The binder covers a mostly helical patch on ATP synthase subunit delta from an Armatimonadota bacterium, where leucines, an isoleucine and a valine lie among arginines, lysines and glutamates. The starting design is a helical minibinder of 64 residues.

Target sequence: MDPQAAVRYARALLAAAQSSNSVTEAADDLEAIKVILDNRPELRKLLESPRVSRDRKRELIDKLFADRARPVTLKLLRLLVEKRREAELPLVHREFVRLKEESENKLRVHITSAVELKREELDALITKLSSQTGKTILPEVSVDASLIGGIAVRFGDSVIDGSISGALRRLRERLVIEVLKQA

Starting design: MTAEGLVAFIESLDREARSSGSSWLPRIVEALIDIAAAWPDLTPEQRRRLKRLRRRRRRRARRR

Modelled complex:
């Protein structure tokens, strides 16, 4: 797969969906398509197969999705078939969601803690992260008992790790966020 | 994907379409039969199975 091509397709889809005021519907379409192909992997294999002609793939896409998906979404699917890049659809979907969230000033954040956070603690962390990033925080919270006290926060390319009781106390008073860029 | 795997998948979908009453699955089965008919190295038995599937679809369409 070519990650750079997937970003370009995702940007094109976002621009077209914004122009037609159908961004939410396009995101819903891509998710529904993913579910169908995940539940019927033979269909995914056929759409990705070089043994199936482009005309037959286009016909299959139309039969599967034409009365279920928005025109901008269908246009993307047909373009991927035309360019022989059907296998890139999952990455295009991920990049579209990332770009959509970015355009909405939202930041997906994974918060892992040794024990379930109290509502007050979670709200304080979210408020701190929102203040420091200027974004609306979309928290995904999980508990991992293997952590020996503390909280790990991940978003984008960054990881924030606070551990031990002293570090937890400091978190209540202030949050230290270190941004790690990955090559 | 093998020719046998494809033909069996279509037969499975055809059975599901008949039992569920779905209007969506029959259209997909038709498109898949056309794909399978062009598949390389079909055995005569596999070709007969595809012909039976097409005949079943045609008979249903004529009963309307």
């Amino acid at each position: 797969m070519d990650p750079q091509a997937a970003v370009r397709y995702a940007r094109a889809l976002l621009a077209a969906a914004q122009s037609s005021n159908s961004v939410t519907e396009a995101a819903d379409d891509l998710e529904a398509i993913k579910v169908i192909l995940d539940n019927r992997p033979e269909l995914r294999k056929l759409l990705e197969s070089p043994r199936v002609s482009r005309d037959r793939k286009r016909e299959l896409i139309d039969k599967l999705f034409a009365d279920r998906a928005r025109p901008v979404t269908l246009k993307l699917l047909r373009l991927l078939v035309e360019k022989r890049r059907e296998a890139e659809l999952p990455l295009v979907h991920r990049e579209f969601v990332r770009l959509k969230e970015e355009s909405e000033n939202k930041l997906r954040v994974h918060i892992t803690s040794a024990v379930e956070l109290k509502r007050e603690e979670l709200d304080a962390l979210i408020t701190k992260l929102s203040s420091q990033t200027g974004k609306t925080i979309l928290p995904e919270v999980s508990v991992d008992a293997s952590l020996i006290g503390g909280i790990a926060v991940r978003f984008g390319d960054s990881v924030i790790d606070g551990s031990i009781s002293g570090a937890l106390r400091r978190l209540r008073e202030r949050l230290v966020i270190e941004v790690l860029k990955q090559a | 994907m093998t020719a046998e795997g494809l033909v069996a998948f279509i037969e499975s979908l055809d059975r599901e379409a008949r039992s569920s009453g779905s209007s969506w699955l029959p259209r997909i089965v038709e498109a898949l039969i056309d794909i399978a008919a062009a598949w390389p190295d079909l055995t005569p038995e596999q070709r007969r199975r595809l012909k039976r599937l097409r005949r079943r679809r045609r008979r249903r369409a004529r009963r309307r």

Every structure and binding effect described here is predicted by computation, not measured. Each design is made from, and compared with, the best one so far, called the parent. Substitutions are always in the binder, and target residues are labelled as such.

The first design combines R27G, A38D and W39Q. R27 forms a salt bridge with target D67, A38 has no steady contact, and W39 lies against target L46, R51 and V52. It ranks higher and becomes the parent. G27 and Q39 only graze the target, but D38 pairs with target R56, D41 with target R51, and A31 and I35 settle onto target L60. Acids meeting arginines may outweigh the lost contacts, though no single substitution can be credited.

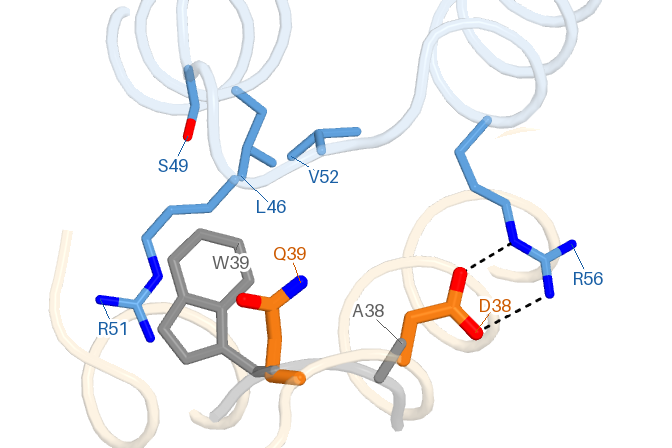
W39Q and A38D near target L46, R51, V52 and R56, with old side chains gray, new ones orange and target residues blue. In every panel, a dashed line is a polar contact in that particular model; a bond that most other predictions lack is treated as absent in the text.

Next come M1H, L6Y and A31D. M1 rests on target E42 and K45, L6 on target L46, and A31 on target L60. The calculation strongly disfavors the combination and cannot place the binder reliably. An aspartate pressed against a leucine is a plausible cause, as is the bulkier tyrosine.

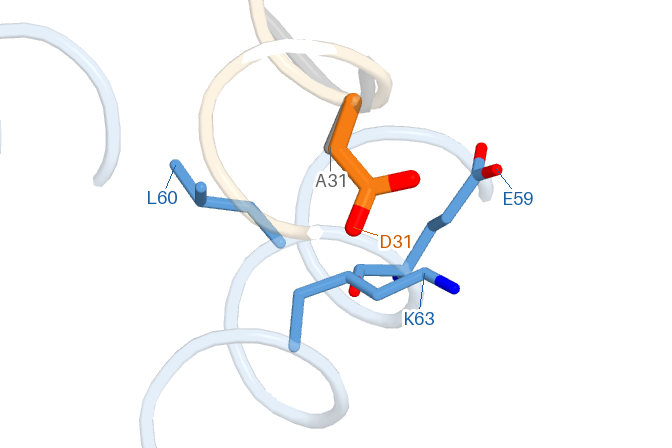
A31D, overlaid on the parent's pose, beside target E59, L60 and K63.

V29A trims a residue with no steady target contact. It ranks lower. A29 makes no contact either, while E30 gains a salt bridge to target K63 and I28 loses its packing there. The effect is presumably indirect, perhaps through the binder's own fold.

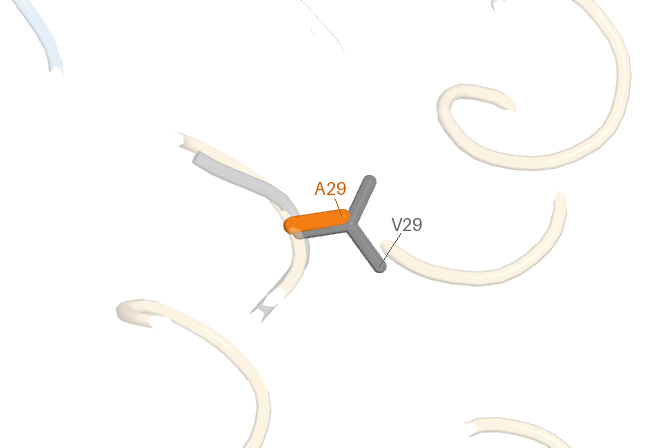
V29A, with no target residue close enough to draw.

L13I, I28M and D34F go in together. L13 brushes target R40, I28 lies on target K63 and L64, and D34 pairs with target R56 while sitting near the like charge of target E59. This design underperforms badly in silico, with no dependable binding mode. A phenyl ring may crowd R56, or the two aliphatic swaps may disturb packing.

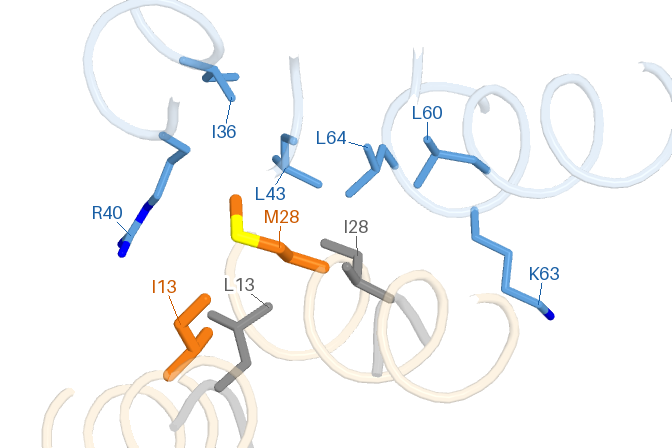
I28M and L13I near target I36, R40, L43, L60, K63 and L64.

L25F and D41N alter a leucine that skims target R40 and the aspartate paired with target R51. The pair ranks far lower, and its placement is uncertain. Asparagine cannot supply the charge for that salt bridge, although the larger ring at 25 could also be responsible.

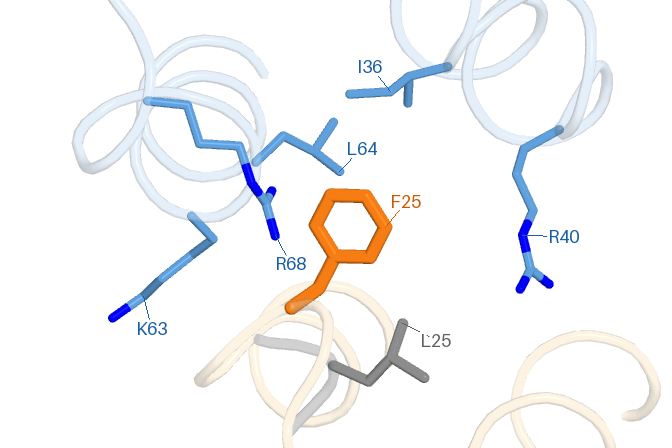
L25F among target I36, R40, K63, L64 and R68.

E16K and D41G replace the acids that pair with target R40 and R51, respectively. The result is heavily disfavored, and no convincing complex emerges. Both acids are gone and a lysine would face an arginine, so electrostatics is the likely explanation.

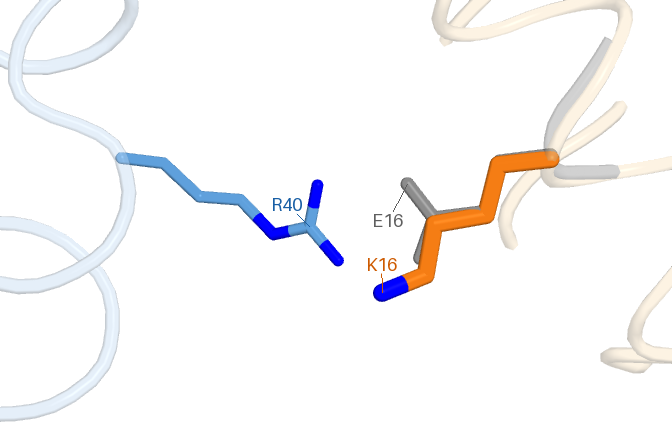
E16K, overlaid on the parent's pose, with target R40.

G27Y puts a ring where glycine only just reaches target K63. It ranks far below the parent, without a trustworthy pose. Size alone is a poor explanation, since the starting design holds arginine here, but a rigid ring may be harder to accommodate.

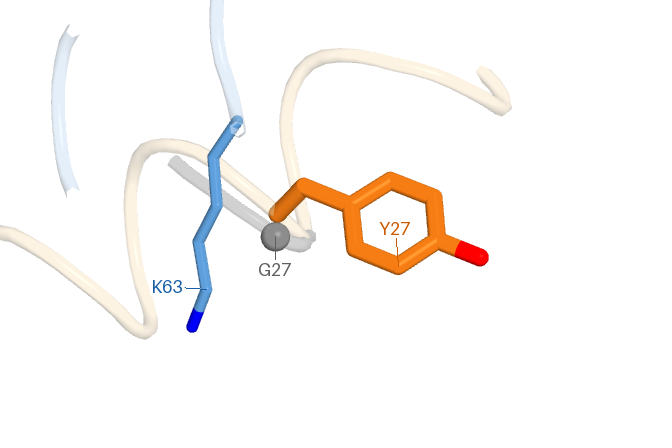
G27Y next to target K63.

L6I and R62A change a leucine resting on target L46 and a third-helix arginine with no steady contact. This design outperforms the parent in silico, and both substitutions carry forward. I6 keeps the L46 contact, M1 regains it, and A62 stays clear of the target. A snugger fit around L46 may help, or less positive charge near an arginine-rich surface.

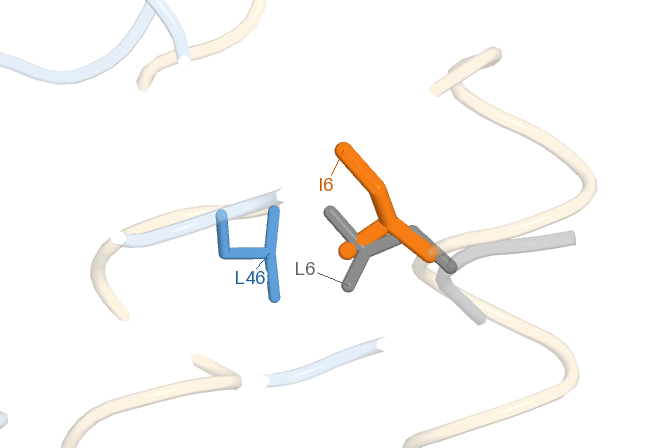
L6I against target L46.

D34G, I35M and R58E follow. D34 still sits by target R56 and E59, I35 covers target V52, R56 and L60, and R58 has no lasting contact. The ranking is essentially unchanged, so the parent stays. G34 makes a backbone hydrogen bond to target R56, M35 and F9 reach target L46, and A31 shifts from target L60 to E59. E58 touches nothing steadily. Gains and losses may be cancelling.

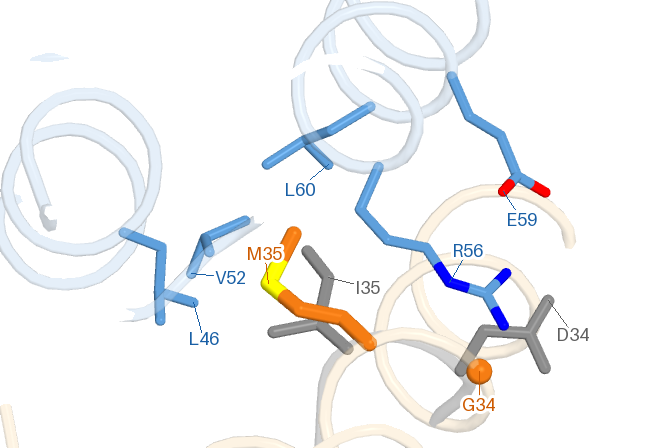
I35M and D34G near target L46, V52, R56, E59 and L60.

E16A shortens the glutamate that pairs with target R40. The calculation disfavors it sharply and leaves the binder's position unresolved. As a lone substitution, it shows that E16 matters, probably through that salt bridge, and that trouble arises even without the repulsion a lysine would bring.

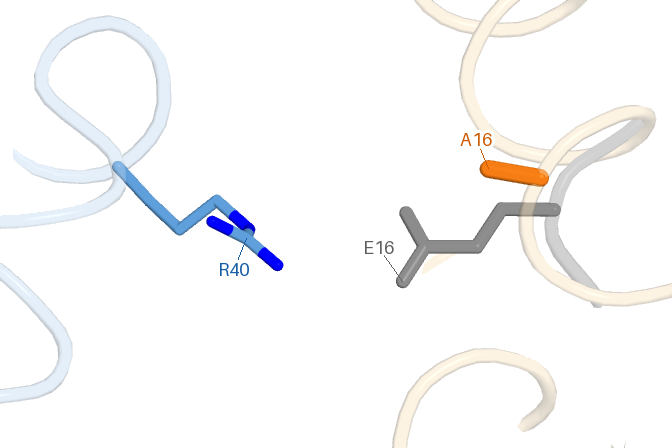
E16A opposite target R40.

D34G by itself removes the aspartate lying between target R56 and E59. It ranks higher and becomes the parent. The glycine backbone hydrogen-bonds to target R56, D38 packs against that arginine while keeping its salt bridge, and F9 reaches target L46. Relief of the repulsion from E59 probably helps, with D38 still covering R56. In hindsight, I35M, R58E or both appear to have offset this gain.

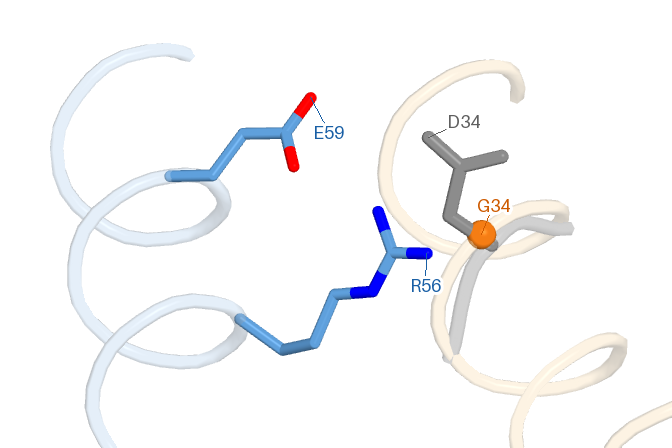
D34G by target R56 and E59.

I35L swaps in an isomer at the residue touching target V52 and R56. The design falls far down the ranking and has no well-defined pose. Hydrophobicity barely changes, so shape is the likely issue. Flexible methionine, tolerated earlier alongside other substitutions, may adapt where leucine's forked end cannot.

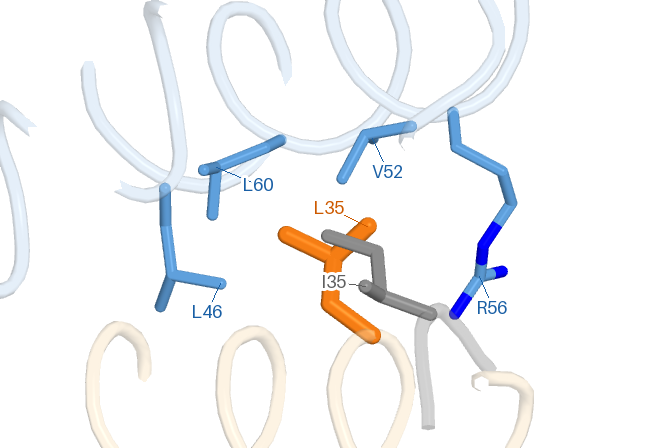
I35L among target L46, V52, R56 and L60.

L13N and L25V replace two leucines that lightly touch target R40. Together they rank much lower. N13 still grazes R40 and V25 meets target L64. W24 moves toward target R40 and L43, losing target R68 and its hydrogen bond to the backbone of target L64, while I28 leaves target K63. The leucines may help hold W24 in place.

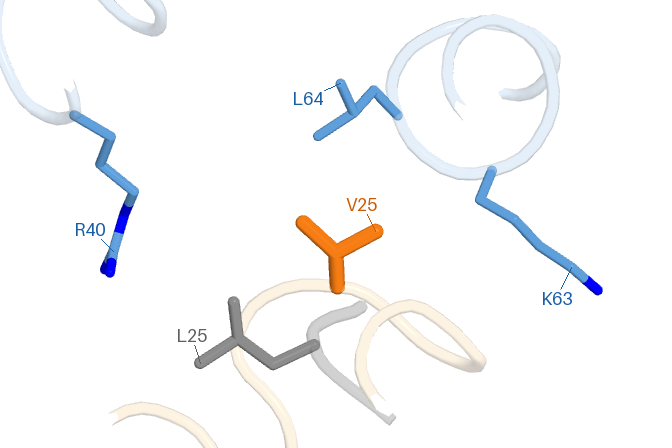
L25V near target R40, K63 and L64.

L25K and L32A change that same L25 and the leucine lying on target L43 and L60. This pair also underperforms by a wide margin in silico. K25 gains a salt bridge to target D67, but A32 loses steady contact. W24 shifts as before and also leaves target I36. A surface ion pair seemingly cannot make up for lost central packing and a displaced tryptophan.

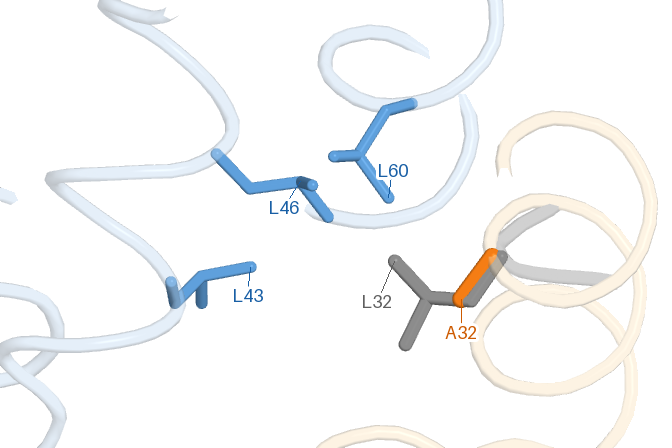
L32A facing target L43, L46 and L60.

L32R and Q39D introduce charges at the leucine over target L43 and L60 and at the glutamine now hydrogen-bonded to target R51. The design is strongly disfavored, with no reliable docking. Burying arginine among leucines is the likelier cost, though Q39D is never tested separately.

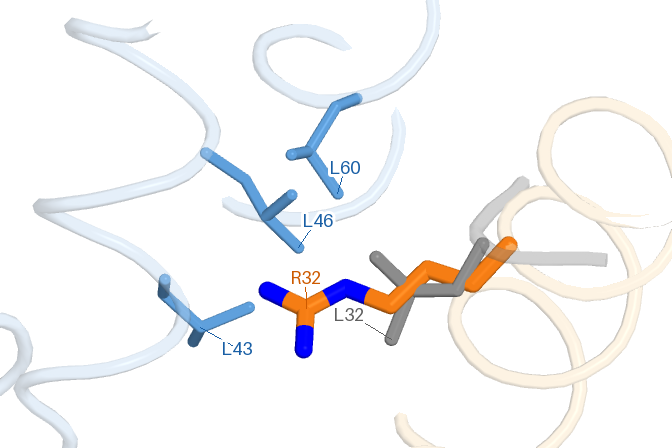
L32R, overlaid on the parent's pose, with target L43, L46 and L60.

A3E, F9K and D38K make up another design. A3 grazes target R51, F9 covers target E42, L43 and L46, and D38 pairs with target R56. It ranks far lower, and the complex cannot be modelled with confidence. Lysine at 9 would put charge on a hydrophobic patch and lysine at 38 would face an arginine, either of which could suffice.

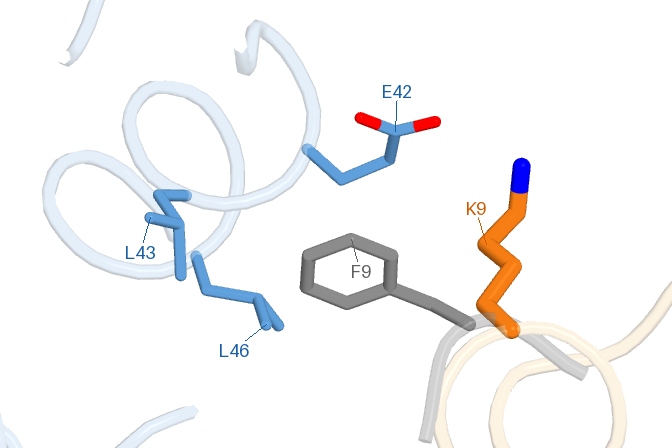
F9K, overlaid on the parent's pose, with target E42, L43 and L46.

The best design overall is the one made by D34G alone, carrying L6I, R27G, D34G, A38D, W39Q and R62A relative to the start. It ranks far higher than the starting design, and its predicted interface is confident.

Final design: MTAEGIVAFIESLDREARSSGSSWLPGIVEALIGIAADQPDLTPEQRRRLKRLRRRRRRRAARR

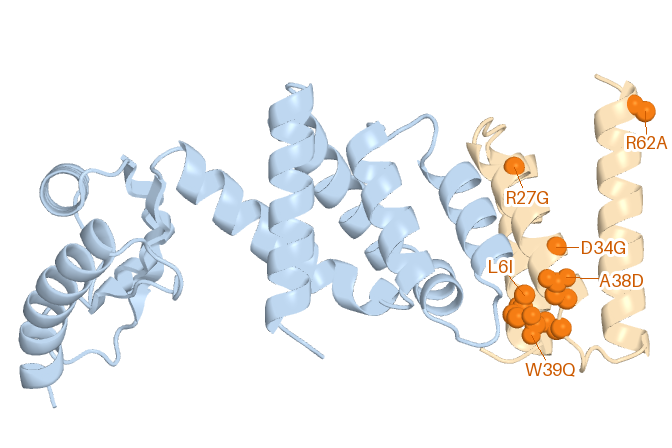
The final complex, with the target pale blue, the binder pale orange and side chains that differ from the start as orange spheres.

For this target, the predictions favor a closely fitted hydrophobic center. Binder I6, F9, I28, A31, L32 and I35 cover target L43, L46, V52, L60 and L64, and W24 lies against target I36, L64 and R68. Around that center they favor acids facing arginines: E16 for target R40, D38 for target R56 and D41 for target R51, which Q39 also hydrogen-bonds. At 34, near target E59, glycine is preferred to aspartate.

Single substitutions argue against alanine at 16 or 29, tyrosine at 27 and leucine at 35. Less directly, the combined ones argue against charge at 9, 31 or 32, shrinking L32, removing the acids at 38 and 41, and replacing L13 or L25, which scarcely touch the target but may support the residues that do.